User: My target is a DUF4377 domain-containing protein from Aeromonas, and my binder is a nanobody.

Target sequence: MKAPMLLCSALLLSACQSTPATETLYIQDKLADCVGVAPMKCMQVRSQPGESWTLFYQQIEGFTFEPGFRYQLEVRTEQLTDVPADASSVRYQLIKVVSKEAAR

Starting nanobody: QVQLVESGGGVVQPGRSLRLSCAASGFTISYDNTGWYRQAPGKQRELVASIWSSLGQTYYADSVKGRFTISRDNSKNTMYLQMNSLKPEDTAVYYCAKYFVTPSGEILYVWGQGTQVTVSS

Modelled complex:
């Protein structure tokens, strides 16, 4: 009997590579102190309401942060190649600003 | 593929100026953390200037403040280092770099090949 192995292989291959993903990011109303190669200011982000804010060392193409506003964004993500292991080398692009609310 | 290519180095007299260029490919330079480093013979590589984020935040080493200016041209995906009032102490190989902060807090780099700057009378 010939097994239908061809279907499983084709589907797995097409699902694995360089597919841009869409996700929601929440942005805190102010930058926080962070340390890269020098002292700097970073955006604070979270993936869901109620999570703790985390430092975001990257930027979002097409998005200009304004202090004093909390944001909900829809972003496209793309994994960069040829970068050091464990590096956070995700390219973030703004799809739309879902909300922009004054923090006070 | 992420690449950084420096150009603009040379031999100049003290007090003169040079502009270094760092052409980036495989990423958008204005939305990443990048900087200029230098290494003199027998010394460790040191940070000269850094620029990060679309907010235009910058850092300069004390030895170059007021003399060097880092900038970016987004249309060319290129970072620059304008070096004014050059001194013999600025003699070094200059590198541009992109850096990442890992979840464990390490800083990892992608380096260019470097360009030589020699300041001598």
């Amino acid at each position: 009997m010939k097994a239908p192995m061809l279907l499983c292989s084709a589907l797995l291959l097409s699902a694995c590579q360089s597919t841009p993903a869409t996700e929601t990011l929440y942005i805190q109303d102010k930058l926080a102190d962070c340390v890269g190669v020098a002292p700097m200011k970073c955006m604070q982000v979270r993936s869901q309401p109620g999570e703790s804010w985390t430092l975001f060392y990257q930027q979002i193409e097409g998005f200009t942060f304004e202090p004093g506003f909390r944001y909900q964004l829809e972003v496209r993500t793309e994994q960069l190649t040829d970068v050091p292991a464990d590096a956070s080398s995700v390219r973030y692009q703004l799809i739309k600003v879902v909300s922009k609310e004054a923090a006070r | 593929q992420v690449q950084l290519v420096e150009s603009g180095g040379g031999v100049v007299q003290p007090g003169r100026s040079l502009r270094l260029s760092c052409a980036a490919s495989g990423f958008t330079i204005s939305y990443d953390n990048t900087g200029w480093y230098r290494q003199a013979p027998g010394k460790q590589r040191e940070l000269v200037a850094s620029i990060w984020s679309s907010l235009g935040q910058t850092y300069y080493a004390d030895s170059v403040k007021g003399r060097f200016t880092i900038s970016r041209d987004n249309s060319k995906n290129t970072m620059y280092l304008q070096m004014n009032s050059l001194k013999p102490e600025d003699t070094a190989v200059y590198y541009c770099a992109k850096y990442f902060v890992t979840p464990s807090g390490e800083i990892l780099y992608v380096w260019g090949q470097g360009t030589q700057v020699t300041v001598s009378s």

What is the site like?

Reply: It is mostly loops and strands. The target offers a largely nonpolar stretch from G36 to M40, a more polar one from Y57 to E61, and a hydrophobic patch of L80, V83, P84 and A87 beside acidic D82. Numbering is sequential along each chain, not an antibody scheme. All structures and binding effects here are computed and would need experimental confirmation.

User: Is G26M/F100E/Y109L harmful or helpful to the complex?

Reply: Binder G26 grazes target L80, F100 rests on target V83, P84, A87 and S89, and Y109 meets target V37. The step is predicted to be very harmful. No reliable pose emerges; placing a charge against the hydrophobic patch may contribute.

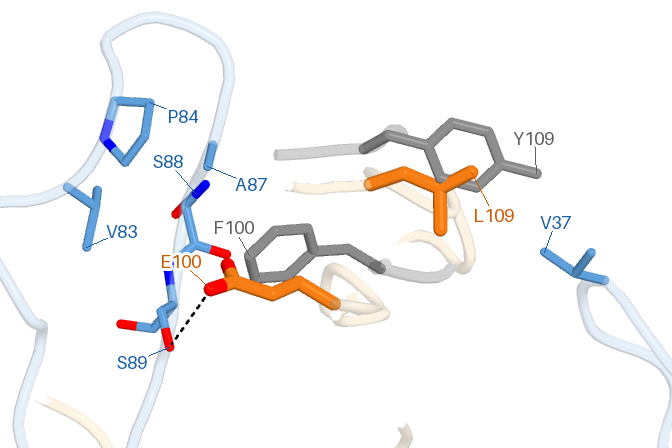
Binder F100E/Y109L near target V37, V83 and P84, with old side chains gray, new ones orange and target residues blue. Each close-up shows one of several predicted models, with close polar atoms joined by dashes; the text goes by what most predictions agree on, which may be fewer bonds.

User: What's Y31L/W52V/I107Q likely to do to binding?

Reply: Binder Y31 lies along target Q59 to G62, W52 touches target M40, and I107 covers target G36 and V37. Likely diminish it sharply. The pose is uncertain, but shrinking two aromatics and adding polarity could cost packing.

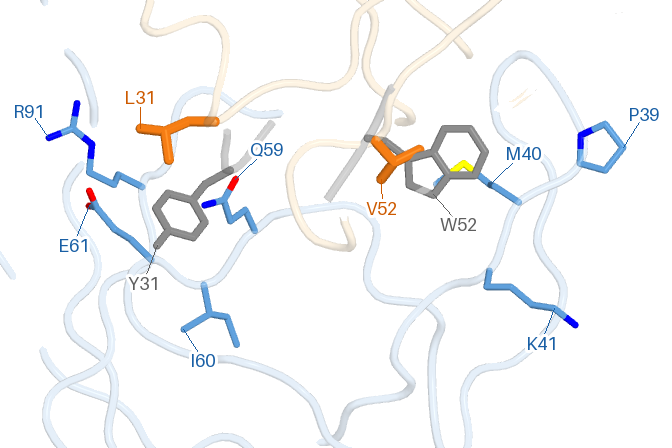
Binder Y31L/W52V near target M40, Q59 and E61.

User: Does Y31F/S53R/Y99F undermine what the parent does well?

Reply: Binder Y31 hydrogen-bonds to target G62's backbone, while S53 and Y99 touch target Q59 and V37, respectively. Yes, it is predicted to undermine it badly. Lost hydroxyls or arginine's bulk might matter, though there is no dependable structure to check.

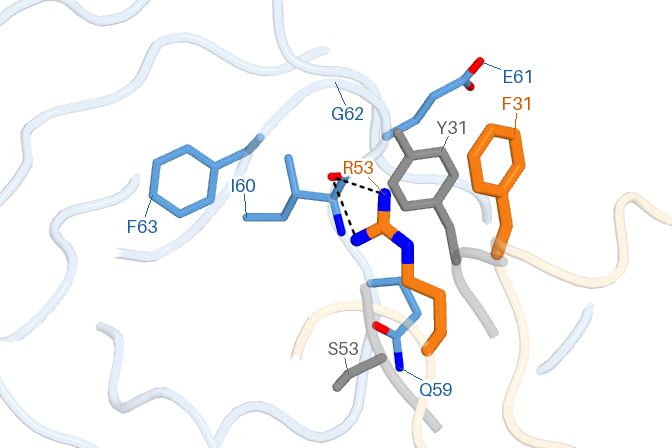
Binder Y31F/S53R near target Q59 and G62.

User: Is the D32E variant predicted to bind more strongly?

Reply: Binder D32, in CDR1, has no stable target contact. No, it appears comparable. Glutamate only brushes target Q59 and L80, so its extra reach probably adds little.

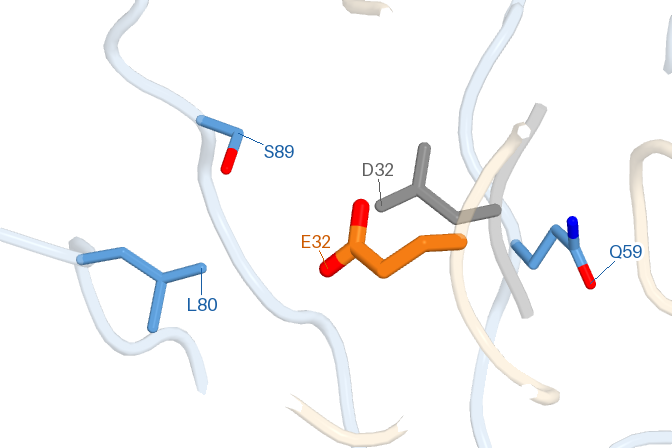
Binder D32E near target Q59 and L80.

User: Does N33D/W52R/F100Y weaken the interaction?

Reply: Binder N33 hydrogen-bonds to target Y57's backbone, W52 meets target M40, and F100 covers the hydrophobic patch. No, the modelled interaction is essentially unaffected. In a shifted pose, D33 bonds to target Q59, R52 keeps M40 and bonds to the target's K41 and Y57 backbones, and Y100 moves onto target L80. New polar contacts may offset lost packing.

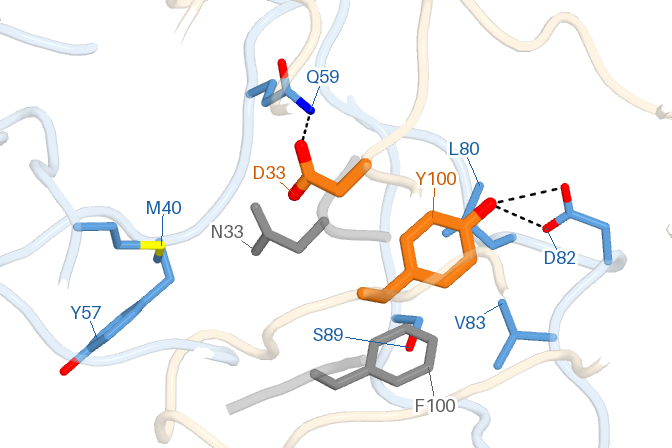
Binder N33D/F100Y near target Y57, Q59 and L80.

User: Is Y59N/V101A/Y109L harmful or helpful?

Reply: These binder residues touch target A38, Y57 and V37, respectively. Very harmful, by prediction. No convincing pose forms; all three side chains shrink, plausibly leaving too little surface against the target.

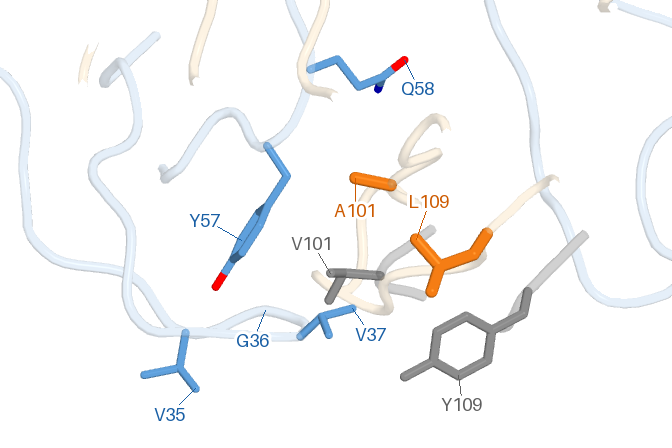
Binder V101A/Y109L near target V37 and Y57.

User: What's I107L likely to do to binding?

Reply: Binder I107, in CDR3, sits against target G36 and V37. Likely nothing. Leucine keeps both contacts, suggesting either hydrophobic shape fits.

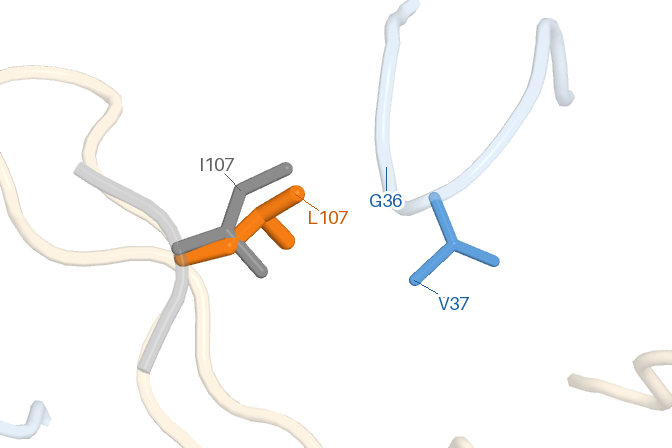
Binder I107L near target G36 and V37.

User: Does S53D/S54T/F100W undermine the parent?

Reply: Binder S53 contacts target Q59, S54 skims target Q59 and F63, and F100 occupies the hydrophobic patch. No, it is predicted to keep pace. D53 and T54 touch only lightly, while W100 retains target V83, P84 and S89, so a larger aromatic seems tolerated.

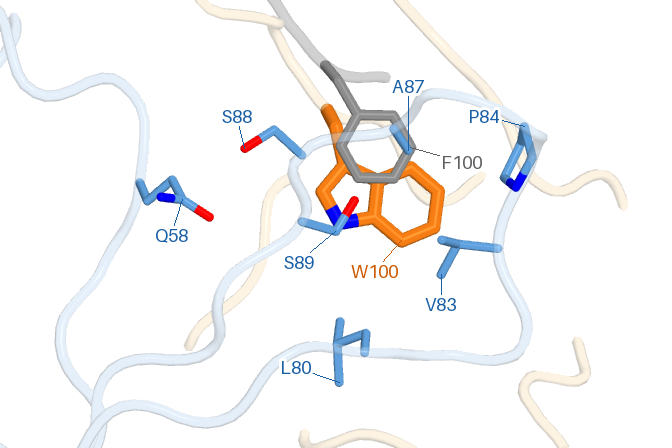
Binder F100W near target V83, P84 and S89.

User: Is N33Y/L55W/I107M predicted to bind more strongly?

Reply: Binder N33 bonds to target Y57's backbone, L55 touches target L31, and I107 meets target G36 and V37. No, it appears to bind more weakly. The two added rings might crowd the interface, but the pose is unresolved.

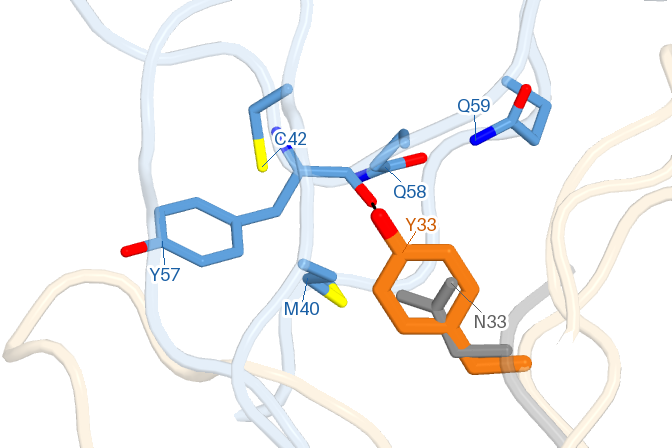
Binder N33Y near target Y57 and Q59.

User: Does Y31N/F100Y/L108Y weaken the interaction?

Reply: Binder Y31 lines target Q59 to G62, F100 covers the hydrophobic patch, and L108 touches target P84. No, the predicted interaction tightens, and this becomes the parent.

The pose shifts. N31 hydrogen-bonds to target E61, Y100 bonds to target Q58 while contacting L80, V83 and S89, and Y108 spans target P84 and A87. Binder K98 also gains a salt bridge with target D82. Tyrosine may suit a hydrophobic patch with a polar rim, although no replacement can be credited alone.

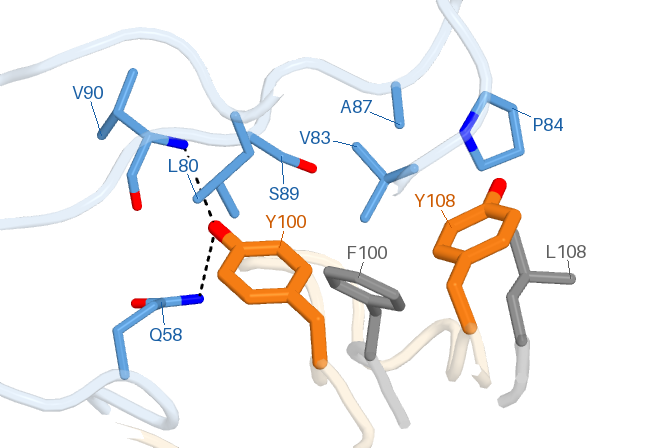
Binder F100Y/L108Y near target Q58, P84 and A87.

User: Is Y108R harmful or helpful?

Reply: Binder Y108 rests on target P84 and A87. Very harmful, the prediction says. Arginine finds no lasting contact, and the binder loses both K98's salt bridge and Y100's hold on target Q58. Nonpolar packing here probably steadies CDR3.

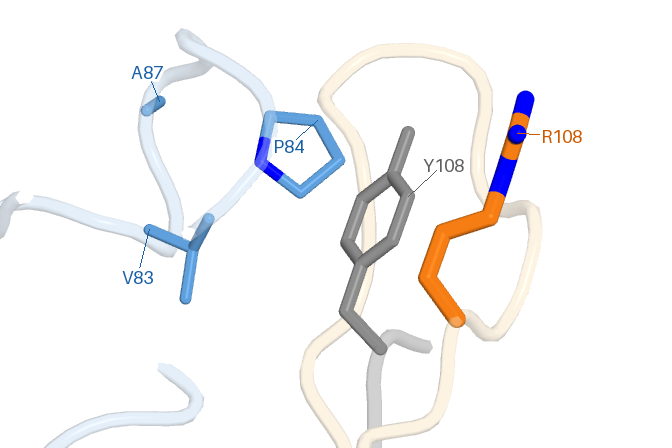
Binder Y108R near target P84 and A87.

User: What's V101I likely to do to binding?

Reply: Binder V101 touches target Y57, and its backbone bonds to target Q58. Likely nothing. Isoleucine keeps both and reaches target G36, but binder Y100 loses its bond to Q58, perhaps cancelling the gain.

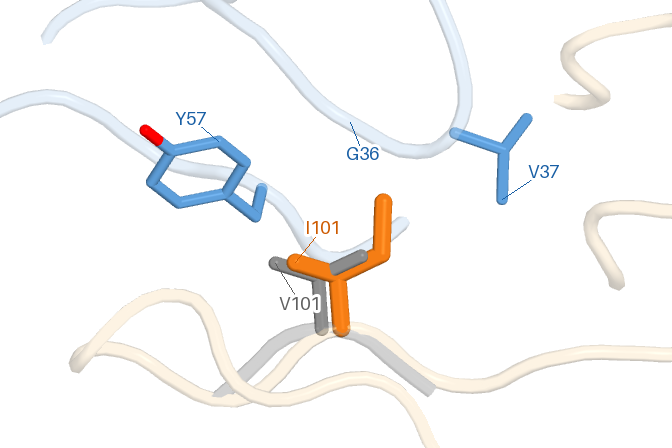
Binder V101I near target G36 and Y57.

User: Does W52S/Y99L/T102G undermine the parent?

Reply: Binder W52 and Y99 lean on target M40 and V37, respectively, while T102 grazes target Y57, Q58 and S89. Yes, predicted binding suffers severely. No trustworthy pose remains, possibly because two aromatic contacts with the nonpolar stretch go at once.

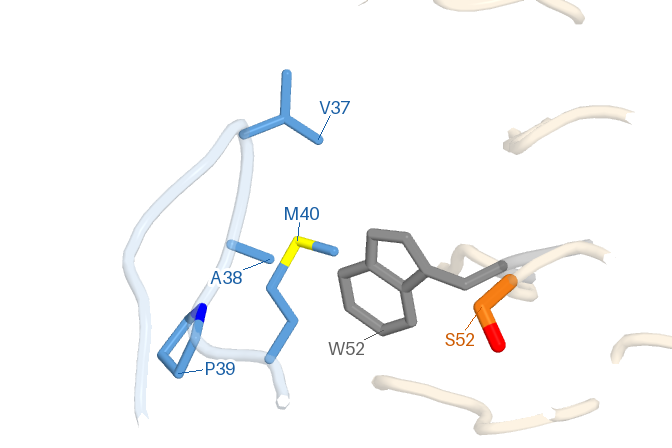
Binder W52S near target V37 and M40.

User: Is N31K/V101I/Y108I predicted to bind more strongly?

Reply: Binder N31 bonds to target E61, V101 meets target Y57 and Q58, and Y108 covers target P84 and A87. No, it appears comparable. K31 bonds through its backbone to target Q59 without pairing with E61, and I101 adds target G36. I108 keeps P84, suggesting that a nonaromatic hydrophobe can serve there.

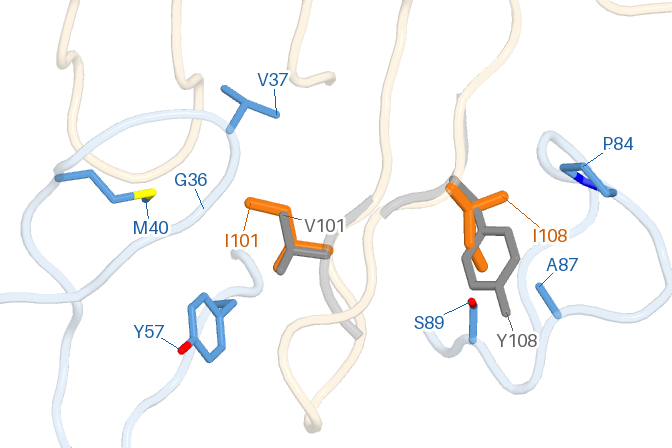
Binder V101I/Y108I near target G36, Y57 and P84.

User: Does N31Y/N33D/Y108G weaken the interaction?

Reply: Binder N31 and N33 hydrogen-bond to target E61 and Q59, respectively, and Y108 sits on target P84 and A87. Yes, it greatly weakens the predicted interaction. The pose is unreliable. Y31 and D33 are each tolerated in other backgrounds, so I suspect the missing side chain at 108.

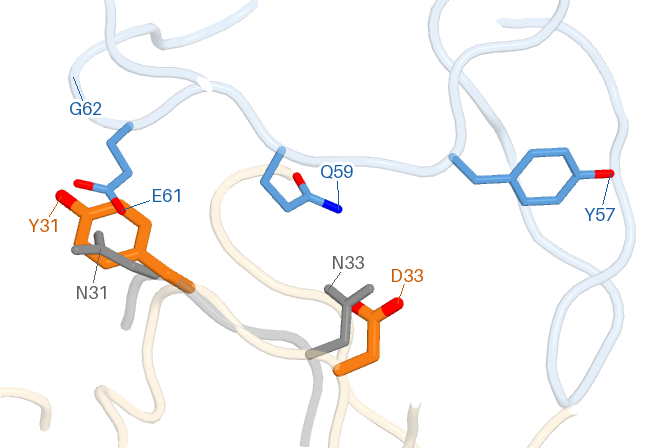
Binder N31Y/N33D near target Q59 and E61.

User: Is W52Y/S54P/V101I harmful or helpful?

Reply: Binder W52 touches target M40, S54 hydrogen-bonds to target Q59, and V101 meets target Y57 and Q58. It is predicted to be helpful, and all three replacements carry forward.

Y52 and I101 both contact target M40 and Y57, Y52 also bonds to Y57's backbone, and P54 rests against target Q59. Since V101I alone is neutral, the CDR2 replacements probably matter: tyrosine combines packing with a hydrogen bond, and proline may stiffen the loop.

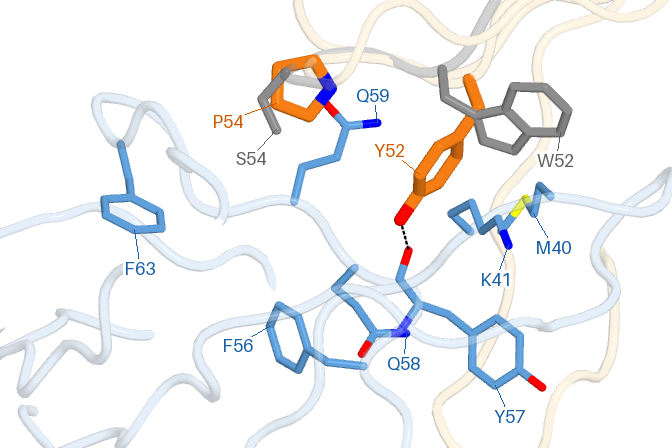
Binder W52Y/S54P near target M40, Y57 and Q59.

User: What's G56S likely to do to binding?

Reply: Binder G56, in CDR2, makes no consistent target contact. Likely enhance it, making this the parent. Serine has no steady contact either. Binder S53 gains packing with target Q59 while binder V2 leaves target D82, but the contacts do not clearly explain the improvement.

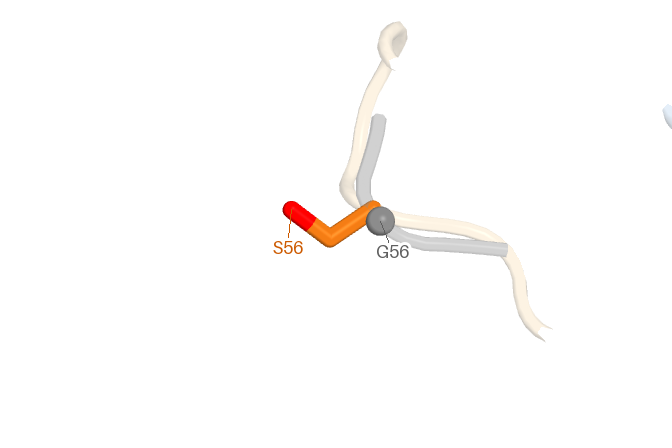
Binder G56S, with no target residue close enough to draw.

User: Which design is best overall?

Reply: The one carrying Y31N/W52Y/S54P/G56S/F100Y/V101I/L108Y. It has a confidently modelled interface and is predicted to bind far better than the start.

Final sequence: QVQLVESGGGVVQPGRSLRLSCAASGFTISNDNTGWYRQAPGKQRELVASIYSPLSQTYYADSVKGRFTISRDNSKNTMYLQMNSLKPEDTAVYYCAKYYITPSGEIYYVWGQGTQVTVSS

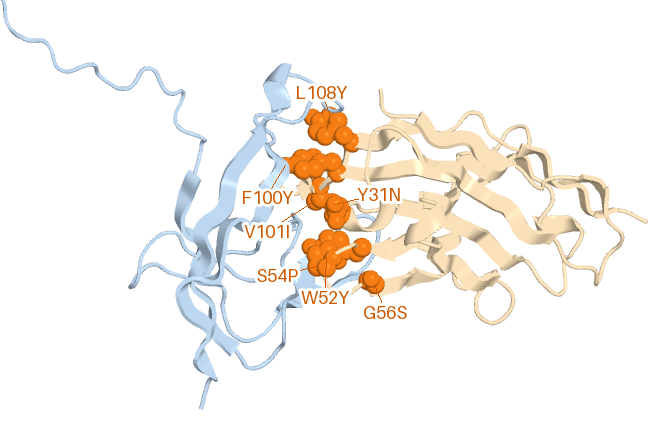
The whole final complex, with the target pale blue, the binder pale orange and side chains that differ from the start as orange spheres.

User: What does this target want from a binder?

Reply: The predictions favor an aromatic at binder 100 and a sizeable hydrophobe at 108, together covering target L80, V83, P84 and A87. Tyrosine at 100 can also hydrogen-bond to target Q58 and V90's backbone, while binder K98 pairs with target D82.

They favor a large side chain that packs and hydrogen-bonds at binder 52, with valine or isoleucine at 101, around target M40 and Y57. Binder Y99, Y109 and isoleucine or leucine at 107 cover target V37. Binder N31, D32, S53 and P54 meet the polar stretch at target Q59 and E61, and serine is preferred over glycine at binder 56.

They disfavor arginine at binder 108. Glutamate at 100, glycine at 108, small residues at 52 and trimming the aromatics around target V37 also look risky, though those appear only in combinations.